# Designing an antibody against a plant knottin

The target is a knottin scorpion toxin-like domain-containing protein from Lamiales.

Target sequence: MKTKHAFALVLFLVFVFACEEAKGRTCESQSFNFRGPCVIDHNCKAVCESEGFTDGDCQGFRRRCFCRKPC

Starting antibody Fv, numbered sequentially along each chain: VH: EVKLEESGGGLVQPGGSMKLSCAASGFDSSSYRMDWVRQSPEKGLEWVAEIATEYHNYATNYAESVKGRFTISRDDSRSVVYLQMNNLKPEDTGIYYCTGDRFGYWGQGTTLTVSS VL: DIVLTQSPASLAVSLGQRATISCRASESVTYDGVSFLNWFQQKAGQPPKFLIYAASYLVSGVPARFSGSGSGTDFSLIIHPVEEDDTAVYFCQQDFSYPITFGGGTKLEIK

Here is the predicted structure of the unmutated complex.
């Protein structure tokens, strides 16, 4: 009986912890289709959406478009 | 239609405080970096502060002339950006513009006058 | 701080002619072939409007008679042919390094 309660509590805590991580988790990759220097974020975002992502912005000193979505 | 509307400017004495607001509509402002830029006849256009998106942890940067006195913040649930300005100086006088998406969108500006 | 020096401070150009506005940076704003130099237009009583990014790329909706060129420290905004609606002050701006800085502006008038 005590082992069942301890196991259920541990399982619940792991589940709660995993749910919180999943809510914050984002998958990011460089846009395949974006061309030219990335300066204006909404241009990047529009291309990223056409690639099946939910968001994107211009990043880094080389001004590349990176796309992201919940995963 | 994209719209940025600044408010909260006015006349204030040196050493005083003022809080500016920028209400955004017609686009998802929470997806973009937001900036404050000011303009005066003496100094022209002068970048003041930026605030990043939630994805970038709301990171901020400030012009050296305002660091420690000004605080940029945002409330994405209300689509508003703020500029809290403390210990105001005559050289802070100017028109304050809210800008979005790396200066792609600009409001009409709100005027701050710091004078005795 | 990167200082942007514009020239001339003002110019008057006949309708249909070419206007050329210069911007010189105190240090290079180009990295790996990308120039961090932008151009803005400000008409009287209005906020600035974004025209050109990365030295030569037109912002969506900007007429093709606007163009930009340059790299490193020397940049130009070209308006050809000039129209009456182009009466404004033009600013260059760099976002290469903090603090972000603007040029002093160039006033264009149509004579």
């Amino acid at each position: 009986m005590k082992t069942k309660h301890a196991f259920a509590l541990v399982l619940f805590l792991v589940f709660v912890f995993a749910c919180e991580e999943a809510k914050g988790r984002t998958c990011e990759s460089q846009s395949f289709n974006f061309r030219g220097p990335c300066v204006i974020d909404h241009n990047c975002k529009a291309v990223c959406e056409s690639e099946g992502f939910t968001d994107g912005d211009c990043q880094g000193f080389r001004r590349r478009c990176f796309c992201r979505k919940p995963c | 239609e994209v719209k940025l509307e600044e408010s909260g400017g006015g006349l204030v004495q040196p050493g005083g405080s003022m809080k500016l607001s920028c209400a955004a509509s017609g686009f998802d402002s929470s997806s973009y970096r937001m900036d404050w830029v000011r303009q005066s006849p003496e100094k022209g256009l002068e970048w003041v502060a930026e605030i990043a998106t939630e994805y970038h942890n709301y990171a901020t940067n400030y012009a050296e002339s305002v660091k420690g006195r000004f605080t940029i913040s945002r409330d994405d649930s209300r689509s508003v950006v703020y500029l809290q300005m403390n210990n105001l100086k005559p050289e802070d006088t100017g028109i304050y513009y809210c800008t979005g998406d790396r200066f792609g969108y600009w409001g009409q500006g709100t005027t701050l006058t710091v004078s005795s | 701080d990167i200082v942007l020096t514009q020239s001339p401070a003002s110019l008057a150009v006949s309708l249909g002619q070419r206007a050329t506005i210069s911007c010189r940076a105190s240090e290079s704003v180009t990295y790996d072939g990308v120039s961090f130099l932008n151009w803005f237009q400000q008409k009287a009583g209005q906020p600035p409007k974004f025209l050109i990014y990365a030295a030569s790329y037109l912002v969506s909706g900007v007429p093709a008679r606007f163009s930009g060129s340059g790299s490193g420290t020397d940049f130009s905004l070209i308006i050809h042919p000039v129209e009456e609606d182009d009466t404004a002050v033009y600013f260059c701006q760099q976002d290469f390094s903090y603090p972000i800085t603007f040029g002093g502006g160039t006033k264009l008038e149509i004579k």

All structures and binding effects here come from computation rather than measurement, so they may be mistaken.

## The heavy-chain loops and the target's helix

The first mutant made the heavy-chain change Gly104Ala in CDR-H3, where the glycine had no steady contact with the target. Predicted affinity increased, and this became the template. The new methyl group only grazed target Ile40, but heavy-chain Tyr105 gained a hydrogen bond to target His42. Light-chain Val59 also settled against that isoleucine, while light-chain Val34 left target Pro37. Alanine is less flexible than glycine and may have steadied the loop.

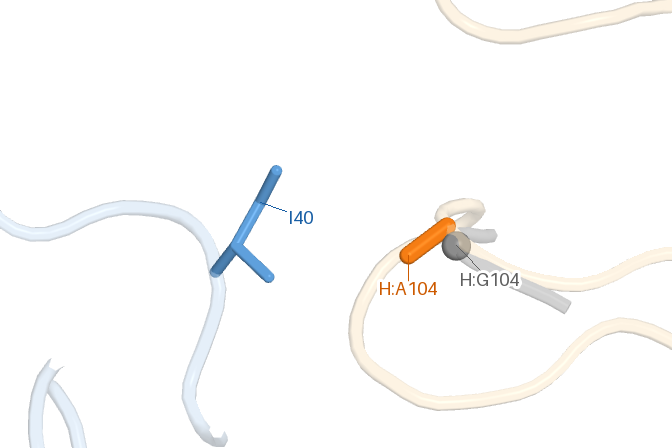
Heavy-chain Gly104Ala beside target Ile40, with the old residue in gray, the new one in orange and the target in blue. Throughout, dashed lines are the polar contacts of just the one model drawn; only those that persist from model to model count as bonds in the text.

Next came heavy-chain Tyr32Glu with Asp101His. Both original residues lay against target Asp41 and His42, and the aspartate hydrogen-bonded to their backbone and to the histidine side chain. The mutant ranked far lower, with no reliable binding pose. Glutamate may have been repelled by target Asp41, and histidine may have broken the hydrogen bonds, but their effects could not be separated.

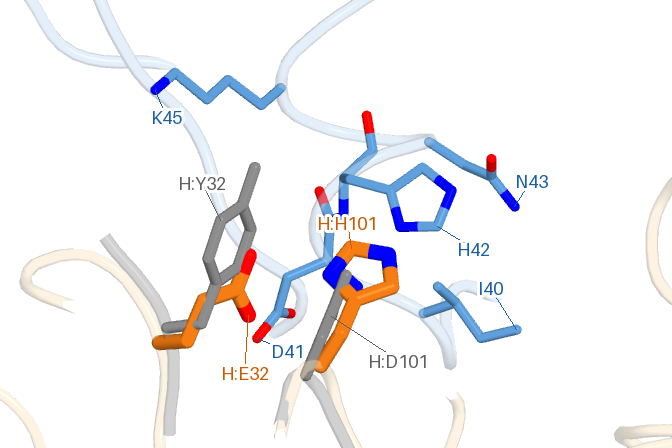
Heavy-chain Tyr32Glu and Asp101His, overlaid on the template's pose near target Asp41 and His42.

Heavy-chain Thr53Ser altered a CDR-H2 residue with no lasting target contact. Predicted affinity held level, and the threonine stayed. Serine made no contact either, so the missing methyl group probably mattered little.

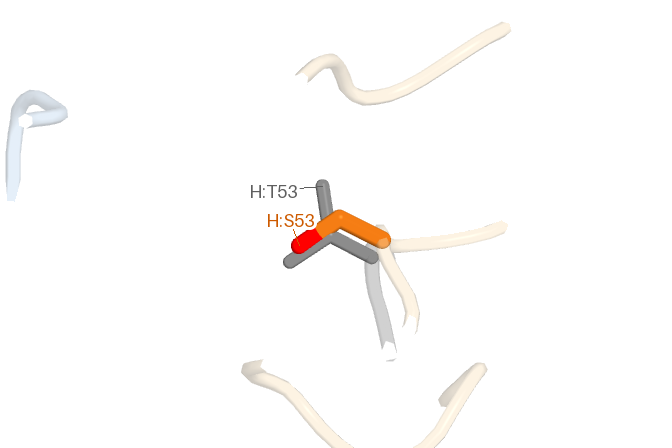
Heavy-chain Thr53Ser, with no target residue close enough to show.

## Around target Arg63

In CDR-L1, light-chain Val34Trp enlarged a side chain that rested on target Arg63. The ranking stayed about the same, and the change was not kept. Tryptophan lay against target Pro37 instead, apparently trading one contact for another of similar worth.

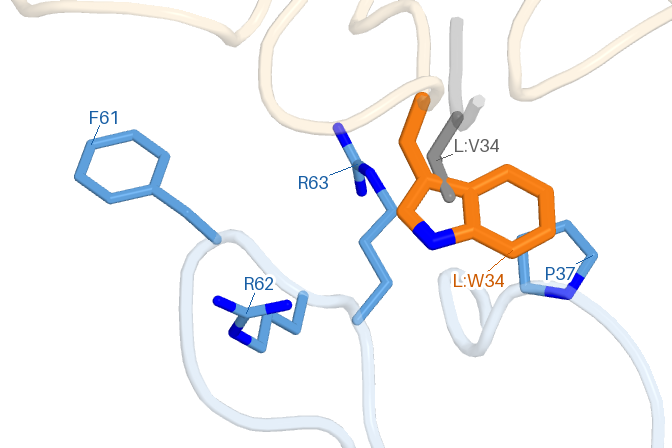
Light-chain Val34Trp among target Pro37, Phe61, Arg62 and Arg63.

Heavy-chain Arg102Trp replaced a CDR-H3 residue that sat close to the like charge of target Arg63. This arginine also lay against target Asp41, formed a salt bridge with it and hydrogen-bonded to the backbone of target Cys58. Predicted affinity decreased sharply, and the complex could not be modelled with confidence. A neutral, rigid ring cannot reproduce that pairing of bonds, which likely outweighed any relief from repulsion.

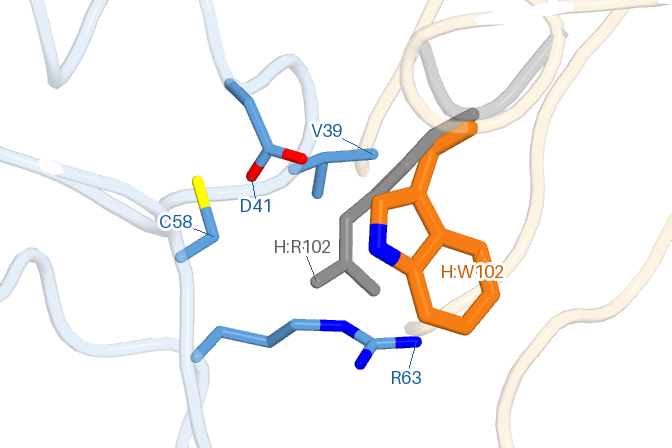
Heavy-chain Arg102Trp, overlaid on the template's pose near target Val39, Asp41, Cys58 and Arg63.

## Tyrosines on both chains

Another mutant combined heavy-chain Tyr32Asn and Tyr55Glu. The first tyrosine covered target Asp41 and His42. The second, in CDR-H2, lay across target Thr26, Glu28 and Arg68 on the strands and hydrogen-bonded to the glutamate. The pair ranked far below the template, and its placement on the target was uncertain. Losing either ring could have been costly, as could bringing a negative charge toward target Glu28.

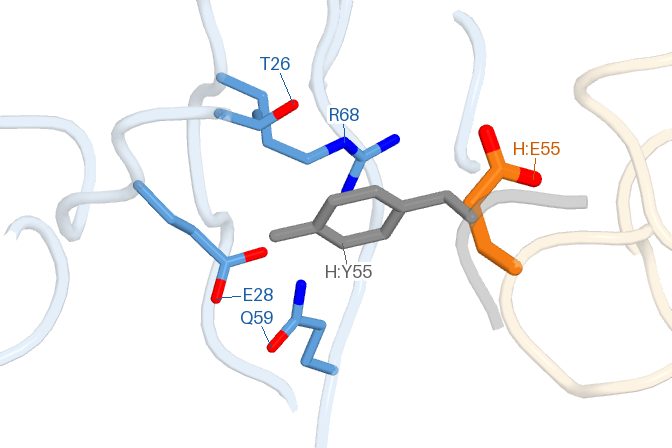
Heavy-chain Tyr55Glu with target Thr26, Glu28, Gln59 and Arg68.

Light-chain Asp32Glu was paired with Tyr53Gly. The aspartate formed a salt bridge with target Arg62, while the framework tyrosine pressed against target Val39 and Ile40. There was a large decrease in predicted affinity. Glutamate preserved the salt bridge, but glycine scarcely reached target Val39. Heavy-chain Asp101 and Ala104 closed in on target Ile40, while the former stopped packing against target His42, and light-chain Asp95 lost a backbone hydrogen bond to target Arg63. Removing the ring from a hydrophobic patch seems the likelier cause, though neither change was tested alone.

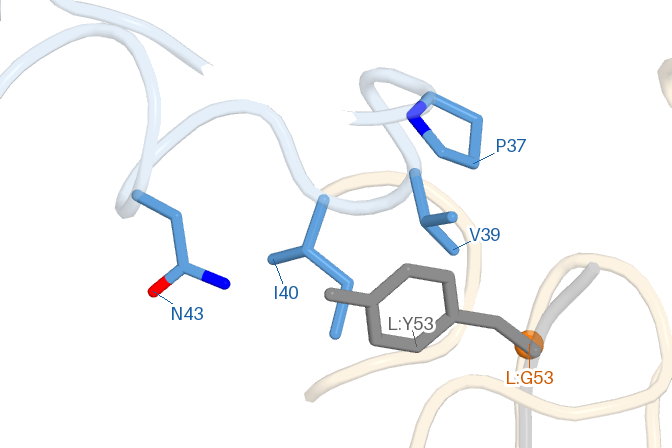
Light-chain Tyr53Gly near target Pro37, Val39, Ile40 and Asn43.

## CDR-H3 and the loop margins

Heavy-chain Asp101Met changed just the aspartate that hydrogen-bonded to target His42 and the helix backbone, close to the negative charge of target Asp41. This mutant ranked much lower and yielded no dependable pose. Methionine removes the charge conflict but is a poor hydrogen-bond partner. Those bonds were probably worth more than the repulsion cost, which also fits the earlier histidine mutant.

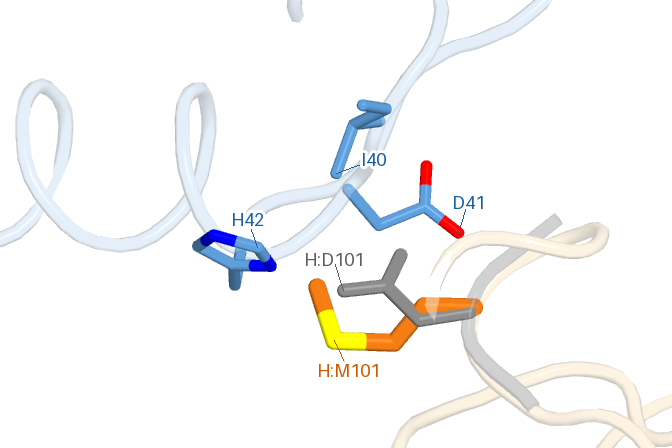
Heavy-chain Asp101Met, overlaid on the template's pose beside target Ile40, Asp41 and His42.

Light-chain Val29Leu lengthened a CDR-L1 side chain that had no steady hold on the target. Predicted affinity was essentially unchanged, so valine was retained. Leucine also stayed out of the interface, and the loop seemed to accommodate it.

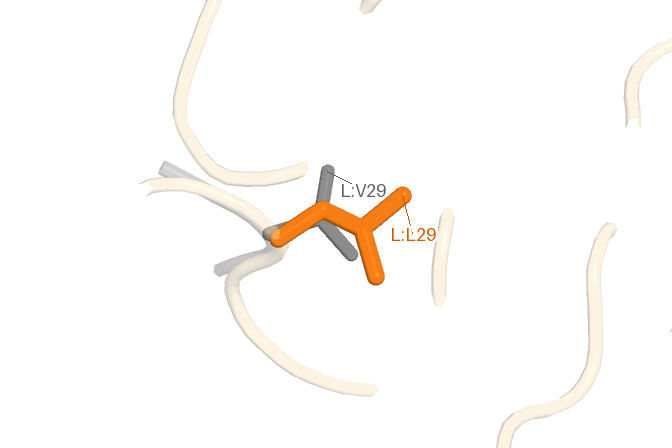
Light-chain Val29Leu, with no target residue within drawing range.

Heavy-chain Asn57Ser shortened a CDR-H2 residue that likewise made no regular contact. The mutant ranked alongside the template and did not replace it. Serine found no partner on the target, which probably explains the indifference.

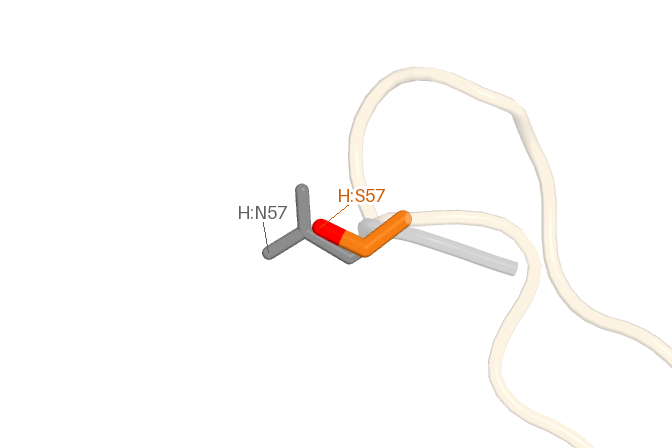
Heavy-chain Asn57Ser, without any nearby target residue to display.

## The target's loops and strands

Light-chain Phe36Ile and Tyr57Pro were tried together. The phenylalanine in CDR-L1 touched target Phe61 and Arg63, and the tyrosine in CDR-L2 rested on target Pro37. Predicted affinity decreased steeply, with no convincing pose to inspect. Proline may have distorted its loop while giving up the ring contact, or the branched isoleucine may have fitted poorly.

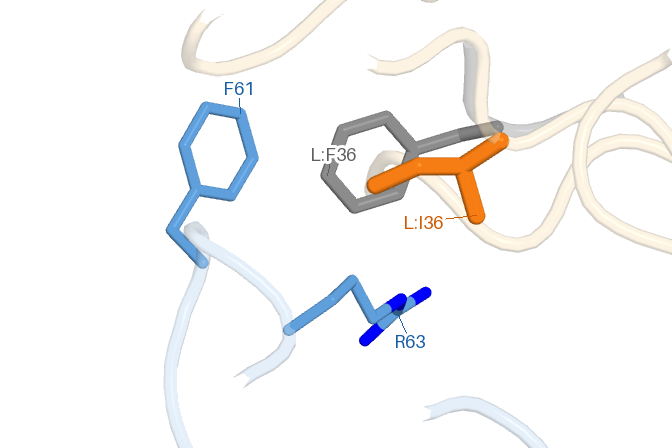
Light-chain Phe36Ile, overlaid on the template's pose beside target Phe61 and Arg63.

Heavy-chain His56Tyr was then combined with light-chain Phe36Ser. The histidine hydrogen-bonded to target Asp57, and the phenylalanine again started against target Phe61 and Arg63. This mutant ranked higher and became the template, carrying both changes along with heavy-chain Ala104.

The new tyrosine packed against target Asp57 and hydrogen-bonded to both it and target Gln59, while the serine hydrogen-bonded to target Arg63. Heavy-chain Tyr32, Arg102 and Ala104 gained packing against target Lys45, Val39 and Ile40, respectively. Heavy-chain Ser31 lost its hydrogen bond to that lysine, and light-chain Tyr53 slipped off the isoleucine. Both new side chains plausibly suited their polar partners, though neither can take sole credit. Light-chain position 36 evidently did not require a ring in this setting.

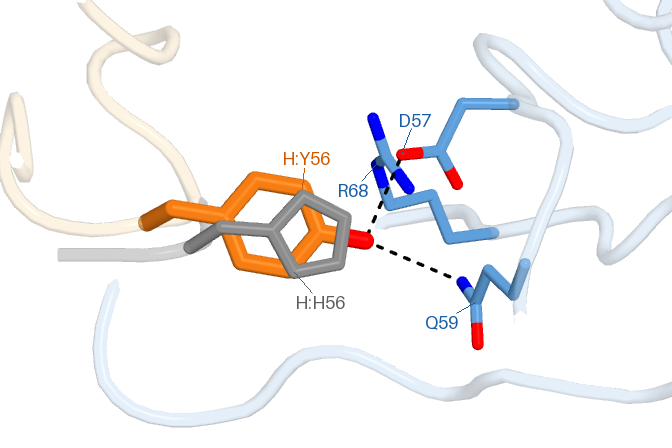
Heavy-chain His56Tyr with target Asp57, Gln59 and Arg68.

Heavy-chain Tyr56Leu replaced the tyrosine that now bridged target Asp57 and Gln59. Predicted affinity decreased, and tyrosine remained. Leucine only brushed the aspartate and made neither hydrogen bond. Heavy-chain Asp28 and Ser31 formed a salt bridge and a hydrogen bond with target Lys45, while heavy-chain Tyr32 and Arg102 gave up their recently gained packing. Since histidine and tyrosine both bonded to target Asp57, this site seemed to prefer a polar ring.

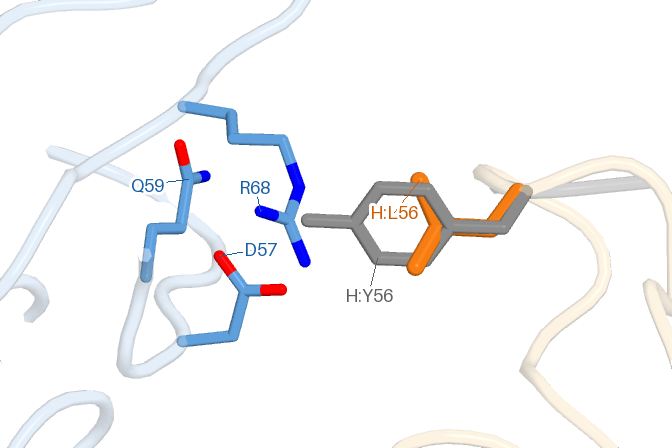
Heavy-chain Tyr56Leu facing target Asp57, Gln59 and Arg68.

## Around target Glu28, Ile40 and His42

Heavy-chain Tyr55Phe came with light-chain Val59Asp. The tyrosine lay on target Thr26 and Arg68 and hydrogen-bonded to target Glu28, while the valine touched target Ile40. The mutant ranked far lower, and its binding mode was unresolved. Phenylalanine lacks the bonding hydroxyl, and aspartate would put a charge against a hydrophobic side chain. Either could have been responsible.

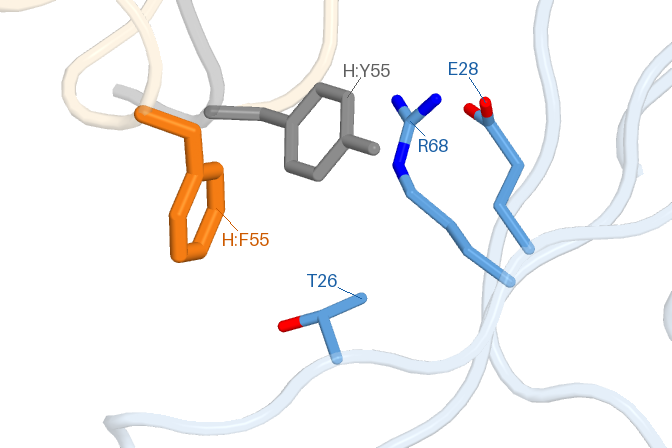
Heavy-chain Tyr55Phe, overlaid on the template's pose near target Thr26, Glu28 and Arg68.

Heavy-chain Tyr105His changed the CDR-H3 residue that hydrogen-bonded to target His42. Predicted affinity hardly moved, and the template stood. The shorter histidine made only glancing contact with target His42, suggesting that this hydrogen bond contributed little.

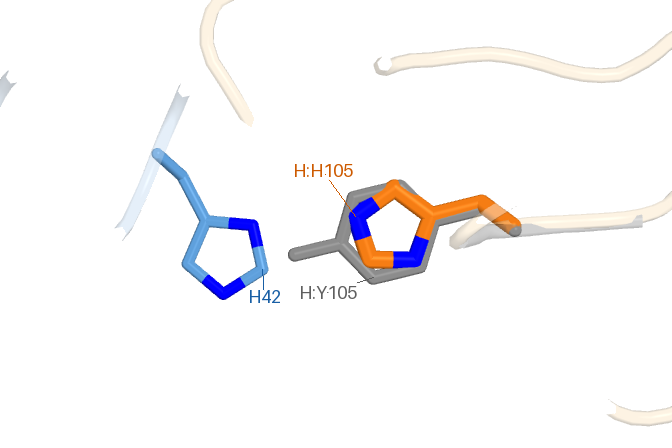
Heavy-chain Tyr105His next to target His42.

## The interface as a whole

The best design carried heavy-chain Gly104Ala and His56Tyr and light-chain Phe36Ser. It ranked far higher than the starting antibody, and its interface was modelled with confidence.

Final sequence: VH: EVKLEESGGGLVQPGGSMKLSCAASGFDSSSYRMDWVRQSPEKGLEWVAEIATEYYNYATNYAESVKGRFTISRDDSRSVVYLQMNNLKPEDTGIYYCTGDRFAYWGQGTTLTVSS VL: DIVLTQSPASLAVSLGQRATISCRASESVTYDGVSSLNWFQQKAGQPPKFLIYAASYLVSGVPARFSGSGSGTDFSLIIHPVEEDDTAVYFCQQDFSYPITFGGGTKLEIK

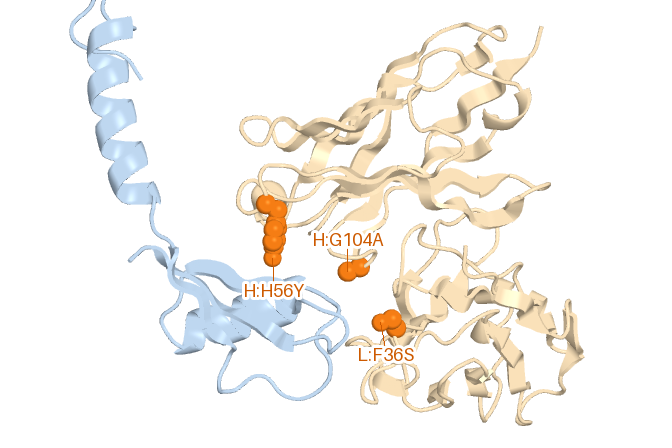
The final complex, with the target in pale blue, the antibody in pale orange and the changed side chains as orange spheres.

The predictions favored a polar core in CDR-H3. Heavy-chain Asp101 hydrogen-bonded to the helix at target Asp41 and His42, and heavy-chain Arg102 linked target Asp41 to the backbone of target Cys58. Single changes to hydrophobic residues were heavily penalized at both positions, even though each removed a like-charge pairing. Nearby, alanine was preferred to glycine at heavy-chain position 104.

Along the target's strands, the models favored rings that can hydrogen-bond, with tyrosine beating leucine at heavy-chain position 56. Heavy-chain Tyr55, and Tyr32 over the helix, also looked worth keeping, although both were only changed in pairs.

With the same caveat, the predictions favored aromatic or hydrophobic cover for target Pro37, Val39 and Ile40 from light-chain Tyr57, Tyr53 and Val59, and argued against proline, glycine and aspartate at those respective positions. Target Arg62 and Arg63 were met by an acid at light-chain position 32 and a small hydrogen-bonding residue at 36. The changes tried at heavy-chain positions 53, 57 and 105 and light-chain positions 29 and 34 made little predicted difference.